# Side-chain substitutions in a minibinder against a TerB family protein

A tryptophan, set among leucines and phenylalanines in the target's first helix, was the most distinctive residue of this binding site. The target was a TerB family tellurite resistance protein from Oceanospirillales, possibly a single domain of it, and the binder was a helical protein of 92 residues. All structures and outcomes described here were predicted by computer, and none was tested experimentally.

Target sequence: MLQKLFQWFEQEAEEPEKDTRVELAAAVLMVEVIMADHEVSADEEQVLKERISESLKLPDDEVEAMMAEARKEQEQTLDLYQYTTVINEQFSPTEKYLLLVDLWLLAYANGNVHRYEDALVRKVSDLLYMSHSDFIQAKHEARDQSAAD

Starting binder: SSMAERMMAFFLRYPRYIEKFKEIMLEYIEEAENLENLQEVEDFVNEAVKVREEILAAGGGISWWDKIVLEEVKSALDDLIEALEKRKKELQ

Structure prediction before any mutation:
């Protein structure tokens, strides 16, 4: 009965699409949030590394290269629009929600969320066409995750 | 590894494909509404329940991130199973 599902899966699993532009775009947004003040603590660096590794499913030897590339891109940009455009083109709604939770986790890594960090995550959420309820739900999820640590 | 285990590992690595999975589940839901053979509906229920249980078993011990992905997949299968159970009741 589920033949259509299994046939589709067998075809896709053989050659899934690879596109590193969306991974870099997500990493740039993460760097933008963690760099909201001009210094990043060792604890904040570790949270950033963990989010890039787990959310983008990168092996450890690729995470440092991605972080370095993302920092270079972040230093050169005046506008988040180019990165949110890539994300809107290539991420599913679920992947965008997961990214929004990541951005909140990074904001909480600075301690209590400052007004600037809240505004930055809100701007990203709006550019990703996320609903107000997604924005709030992701914030609460990240807060609950941070408290459990 | 089972087909369900392979599928779950695939969705954890490539969550963007969950949208196509949901589309396929909606197509099955439409087909289920038009099934006229009770035995076919019962077989379909059993197959869908088996796949769901295998996916849930494969999700054990995963991160909270991976639990969100798992819930998306489980929810779509639950919707199909619900439609099949409704159709089974109509044919009895």
């Amino acid at each position: 009965m589920l033949q259509k599902l299994f046939q589709w899966f067998e075809q896709e699993a053989e050659e899934p699409e690879k596109d590193t532009r969306v991974e870099l775009a997500a990493a740039v947004l993460m760097v933008e949030v963690i760099m909201a003040d001009h210094e990043v603590s060792a604890d904040e660096e570790q949270v950033l590394k963990e989010r890039i590794s787990e959310s983008l499913k990168l092996p450890d030897d690729e995470v440092e290269a991605m972080m370095a590339e993302a920092r270079k891109e972040q230093e050169q940009t005046l506008d988040l629009y180019q990165y949110t455009t890539v994300i809107n083109e290539q991420f599913s709604p679920t992947e965008k929600y997961l990214l929004l939770v990541d951005l909140w986790l990074l904001a909480y890594a600075n301690g209590n969320v400052h007004r600037y960090e809240d505004a930055l995550v809100r701007k990203v959420s709006d550019l990703l066409y996320m609903s107000h309820s997604d924005f709030i739900q992701a914030k609460h999820e990240a807060r609950d995750q941070s408290a459990a640590d | 590894s089972s087909m369900a285990e392979r599928m779950m590992a695939f969705f954890l690595r490539y969550p963007r494909y969950i949208e196509k999975f949901k589309e396929i589940m909606l197509e099955y839901i439409e087909e289920a509404e038009n099934l006229e053979n009770l035995q076919e509906v019962e077989d379909f229920v059993n197959e869908a329940v088996k796949v769901r249980e295998e996916i849930l078993a494969a999700g054990g011990g995963i991160s909270w991130w991976d639990k969100i992905v798992l819930e998306e997949v489980k929810s779509a299968l639950d919707d199909l199973i619900e439609a099949l159970e409704k159709r089974k009741k109509e044919l009895q």

Initially, binder helices 1 and 2 gathered around that tryptophan, W8, and the target's L5 and F9. Helix 3 met the target's amino terminus, while helix 4 lay against a second patch around target L98. Each variant was compared with the parent sequence, meaning the best design up to that point.

1. The substitution N37E made predicted binding stronger. Neither asparagine nor glutamate at this helix 3 position touched the target consistently. Elsewhere, binder F44 gained packing against target L5 and F6 while helix 1 lost some, but the contacts offered no clear explanation. This variant became the parent sequence.

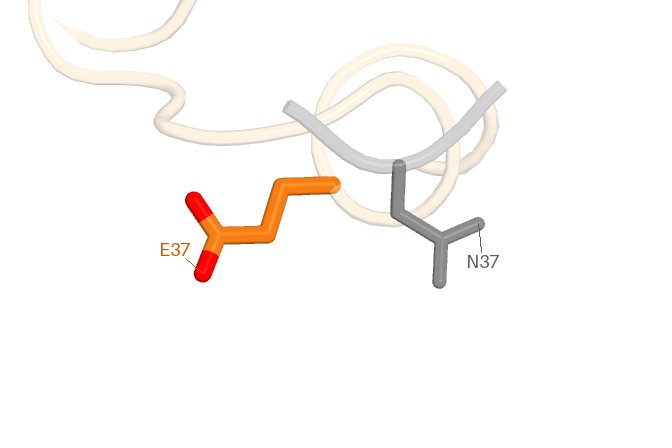
N37E, with the old binder laid onto the new pose, the old side chain gray and the new one orange; target residues, blue in the close-ups, are too distant to appear here. Only one of the repeated predictions is pictured each time, with dashes for its possible hydrogen bonds; some don't hold up in repeat predictions, and the text doesn't count them.

2. With F10L, in helix 1, predicted binding was essentially unchanged. The phenylalanine had spread across target F9, E12, A13 and P16, whereas the smaller leucine reached only F9. The ring's outer contacts therefore seemed dispensable. The parent sequence was retained.

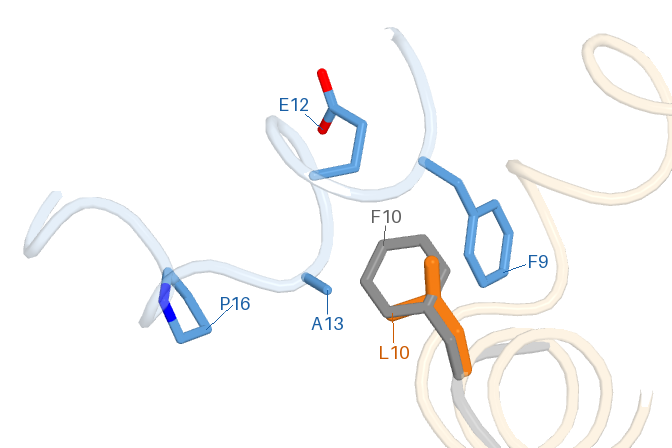
F10L beside target F9, E12, A13 and P16.

3. R13W weakened predicted binding greatly and was discarded. Near the end of helix 1, the arginine had rested against target K57 and hydrogen-bonded to its backbone. Tryptophan kept the packing but lost the bond. A bulky, rigid ring may have suited this polar loop less well than a flexible, charged hydrogen-bond donor.

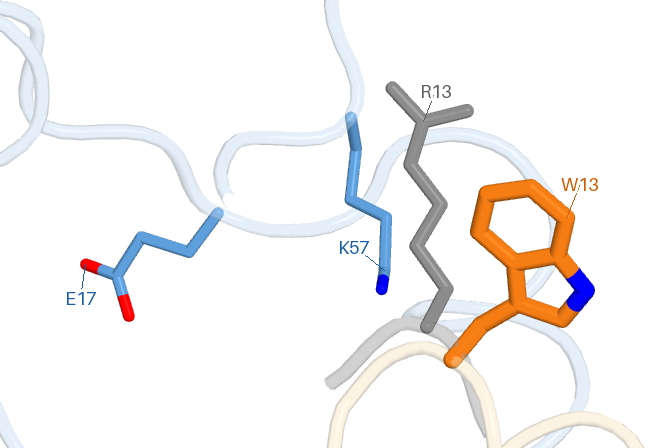
R13W with target E17 and K57.

4. Together, A48V and W65R gave much stronger predicted binding. Position 48, in helix 3, had no lasting target contact before or after. In helix 4, tryptophan had lain against target S55, K57 and L98; arginine still packed against S55 and L98 and added a hydrogen bond to the S55 backbone, despite the like charge of K57 nearby. Binder R16 also gained contact with target F91. The arginine was a plausible contributor, but its effect could not be separated from that of the valine. Both entered the parent sequence.

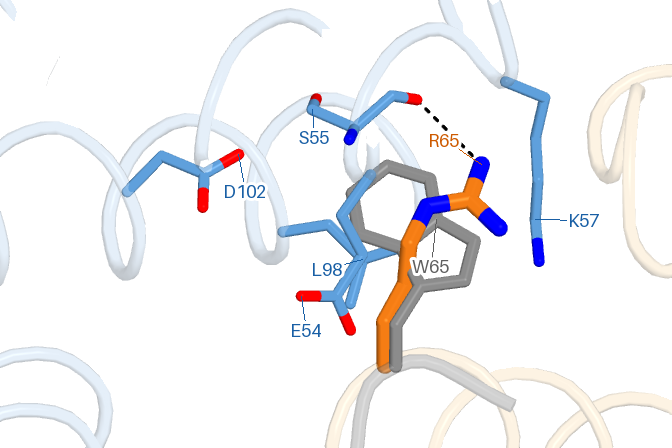
W65R among target E54, S55, K57, L98 and D102.

5. The pair M7I and Y28L left predicted binding about where it was. In helix 1, isoleucine kept the methionine's contact with target F9 but lost L5. In helix 2, leucine gave up the tyrosine's hydrogen bonds to the backbone of target Q3, K4 and L5, and packed against M1, L2 and K4. New contacts elsewhere, including a salt bridge from binder E31 to target K4, may have compensated. Neither substitution was kept.

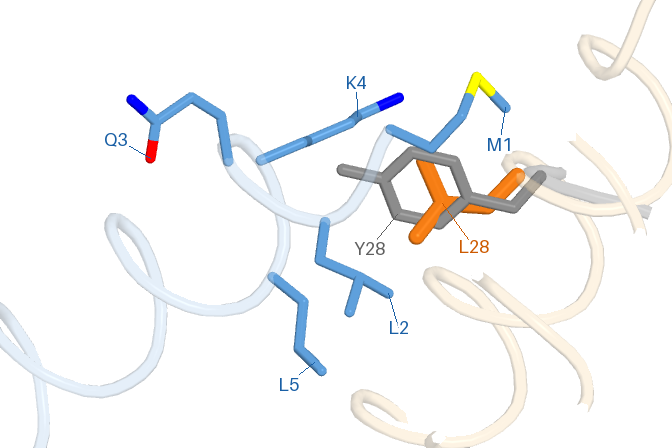
Y28L alongside target M1, L2, Q3, K4 and L5.

6. Predicted binding was weaker with D66N. The helix 4 aspartate had formed a salt bridge with target K57, and asparagine, similar in size but neutral, made no stable contact. Binder R16 and Y17 also lost interactions. The result suggested that a negative charge was useful opposite this lysine, and D66 stayed.

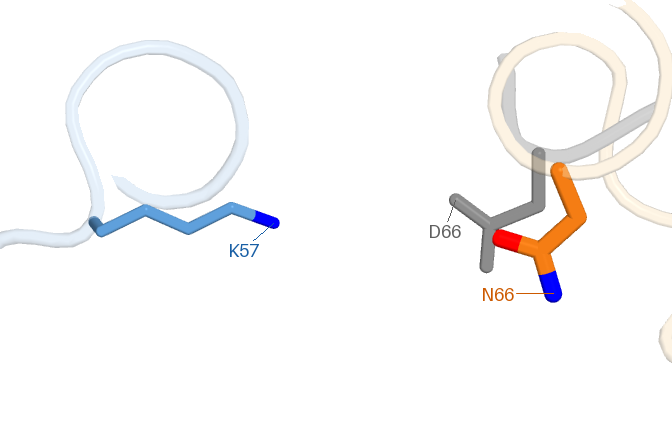
D66N and target K57.

7. Combining R6L with F11I, both in helix 1, also weakened predicted binding. Leucine preserved the arginine's packing against target F9 but could not replace its salt bridge with E10. At position 11, a marginal contact with target W8 disappeared, and binder F21 lost its contact with W8 too. Either substitution could have been responsible, and both were dropped.

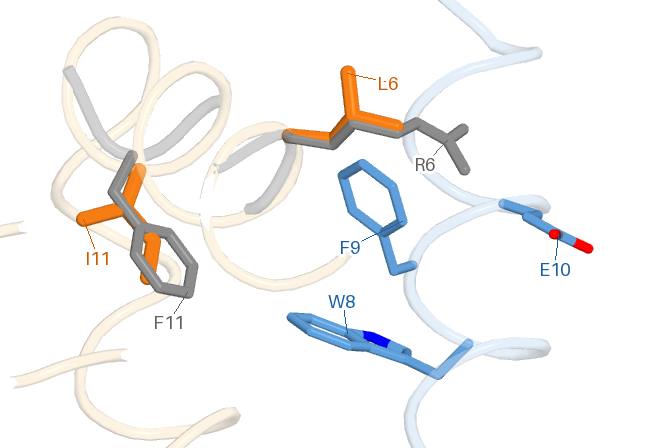
R6L and F11I near target W8, F9 and E10.

8. R65Y produced weaker predicted binding, so arginine remained. Tyrosine kept the hydrogen bond to the target's S55 backbone, packed against S55, K57 and L98, and removed the like-charge pairing with K57. These contacts did not explain the decline. One possibility was that arginine's positive charge suited a neighborhood that included the acidic target residues E54 and D102.

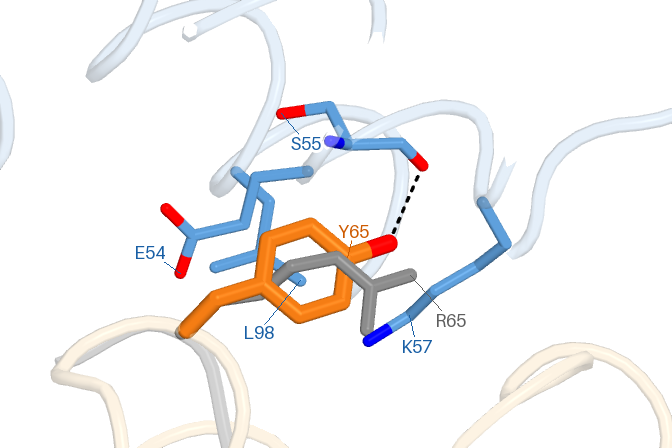
R65Y with target E54, S55, K57 and L98.

9. A variant carrying P15D and E40M was predicted to bind much more weakly and was set aside. At the start of helix 2, proline had packed against target E95. Aspartate gained a hydrogen bond to target S92 but placed a negative charge beside E95, and the neighboring binder R16 lost its F91 contact and its backbone hydrogen bond to E95. In helix 3, methionine exchanged the glutamate's hydrogen bond to the target's M1 backbone for simple packing. Repulsion at position 15 was a likely cause, though it was not tested alone.

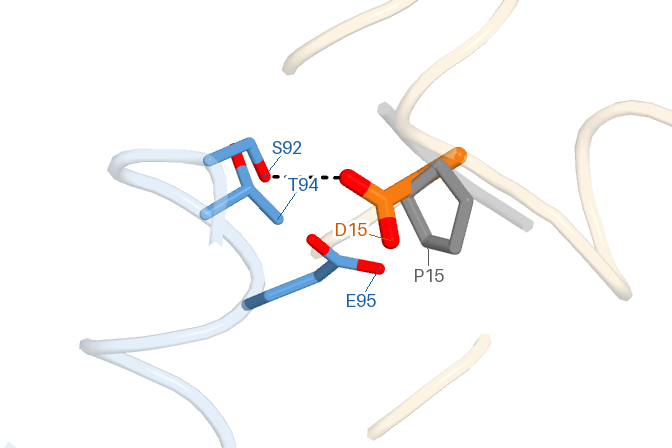
P15D beside target S92, T94 and E95.

10. R6Y with F10V yielded weaker predicted binding. Tyrosine only grazed target F9 and A13, and the salt bridge to E10 was gone. Valine touched only F9, as leucine had done without penalty in variant 2. This cast more suspicion on the loss of arginine, although valine's lower helix propensity might also have mattered. The parent sequence stood.

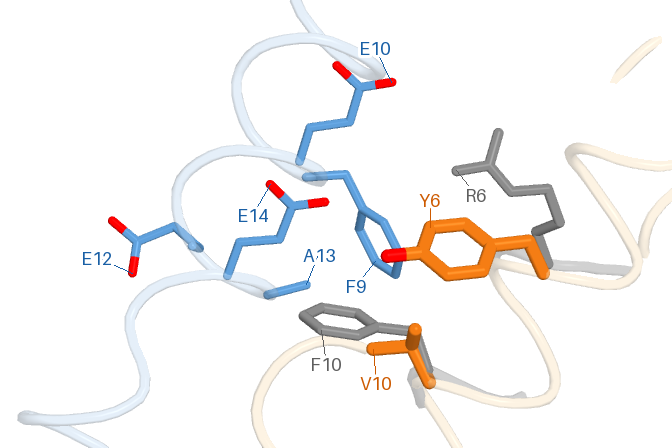
F10V and R6Y with target F9, E10, E12, A13 and E14.

11. E40L made no appreciable difference to predicted binding and was not adopted. Leucine lost the hydrogen bond to the target's M1 backbone and merely brushed L2. That bond thus appeared expendable, which pointed further toward P15D in variant 9. Binder R13 also lost its bond to the target's K57 backbone here, so that bond alone probably did not account for variant 3.

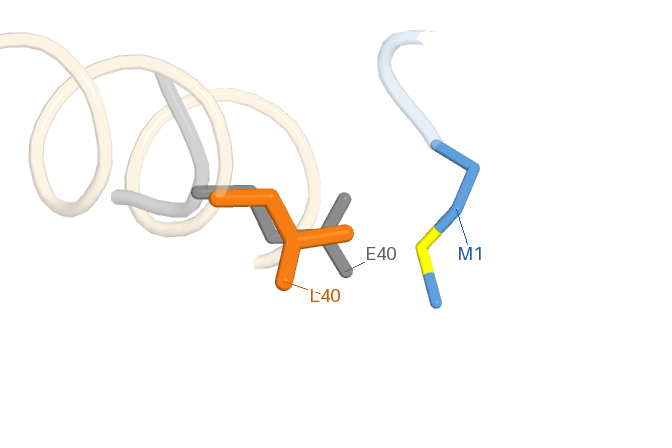
E40L near target M1.

12. Predicted binding became much weaker when R16Q and R65Q were combined. In helix 2, R16 had formed salt bridges with target E17 and E95, packed against F91 and E95, and hydrogen-bonded to E95 through its own backbone. Glutamine retained only the E95 packing. Q65 still touched target L98 but bonded to E54 instead of S55, and the salt bridge from binder D66 to target K57 vanished. Removing positive charge from these acidic surroundings probably hurt, in unknown shares. Both arginines were kept.

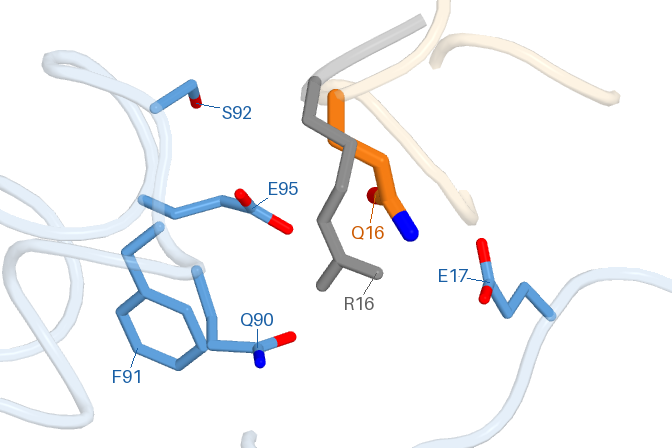
R16Q among target E17, Q90, F91, S92 and E95.

13. The helix 1 substitutions M3Y and F10E likewise led to far weaker predicted binding and were rejected. Tyrosine maintained the methionine's packing against target F6 and F9 and added a hydrogen bond to target E10. The new glutamate touched only F9, and binder R13 lost its hold on target K57. Since leucine had been tolerated with the same reduced contact, an acid near target F9 and E12 was a plausible liability, but the tyrosine could not be cleared.

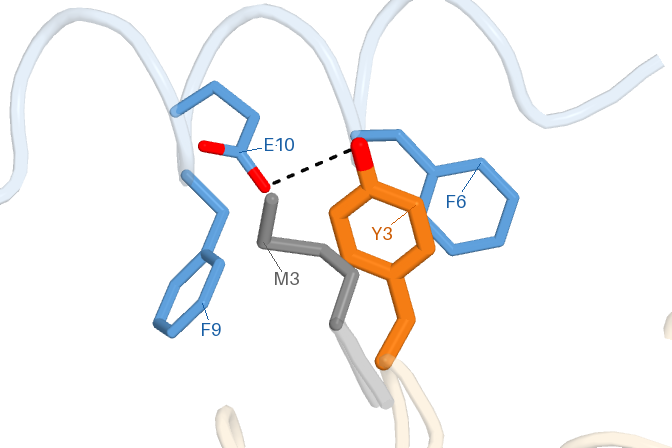
M3Y against target F6, F9 and E10.

14. Y17H had little effect on predicted binding. Histidine at this helix 2 position still packed against target W8 and E12 but lacked the tyrosine's hydrogen bond to E12. Ring packing apparently mattered more than that bond. The parent sequence kept its tyrosine.

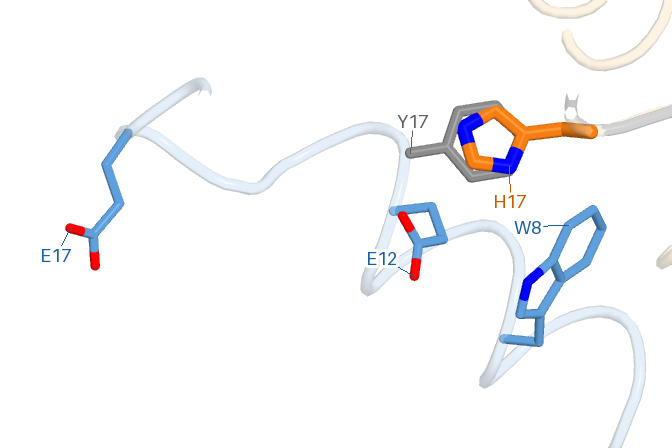
Y17H with target W8, E12 and E17.

15. The charge reversal R65E gave weaker predicted binding and was not retained. Glutamate still touched target L98 and formed a salt bridge with R51, but it lost the S55 contacts and sat close to the like charges of E54 and D102. As with tyrosine and glutamine, the outcome was consistent with a preference for positive charge here.

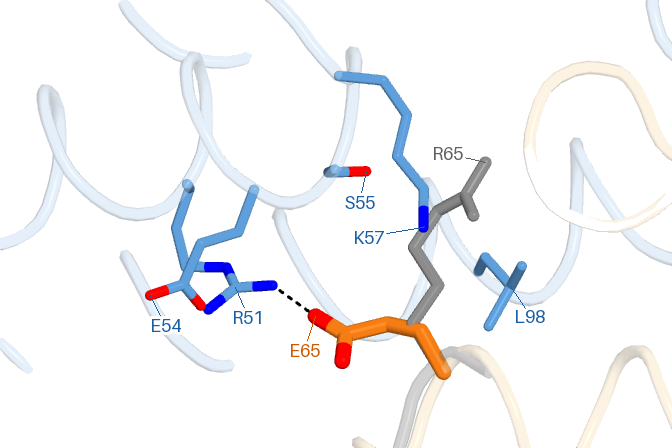
R65E amid target R51, E54, S55, K57 and L98.

The best design overall was variant 4, which carried N37E, A48V and W65R. Its interface was modelled with confidence, and its predicted binding was much stronger than that of the starting binder.

Final binder: SSMAERMMAFFLRYPRYIEKFKEIMLEYIEEAENLEELQEVEDFVNEVVKVREEILAAGGGISWRDKIVLEEVKSALDDLIEALEKRKKELQ

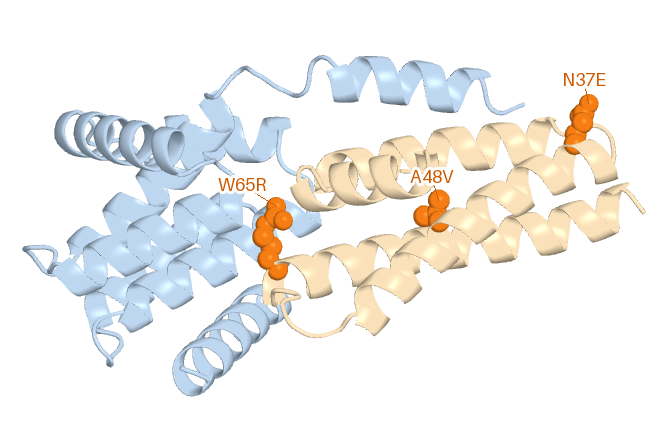
The final complex, with the target pale blue, the binder pale orange and the side chains that differ from the start shown as orange spheres.

For this target, the predictions favored a hydrophobic core bordered by matched charges. Binder M3, M7, F10, Y17, F21, I24, M25 and F44 covered target L5, F6, W8 and F9, while W64 and I68 covered the patch around L98, although most of these positions were never varied. Leucine sufficed at position 10, histidine at 17 and leucine at 40.

Around that core, the predictions favored arginine at binder position 13 beside target K57, aspartate at 66 opposite the same lysine, and arginine at 65 near S55 and its acidic neighbors. On evidence from paired substitutions only, they also favored arginine at 6, facing target E10, and at 16, facing E17 and E95. They argued against tryptophan at 13, tyrosine or glutamate at 65, neutralizing position 66 and, less certainly, acidic side chains at 10 and 15.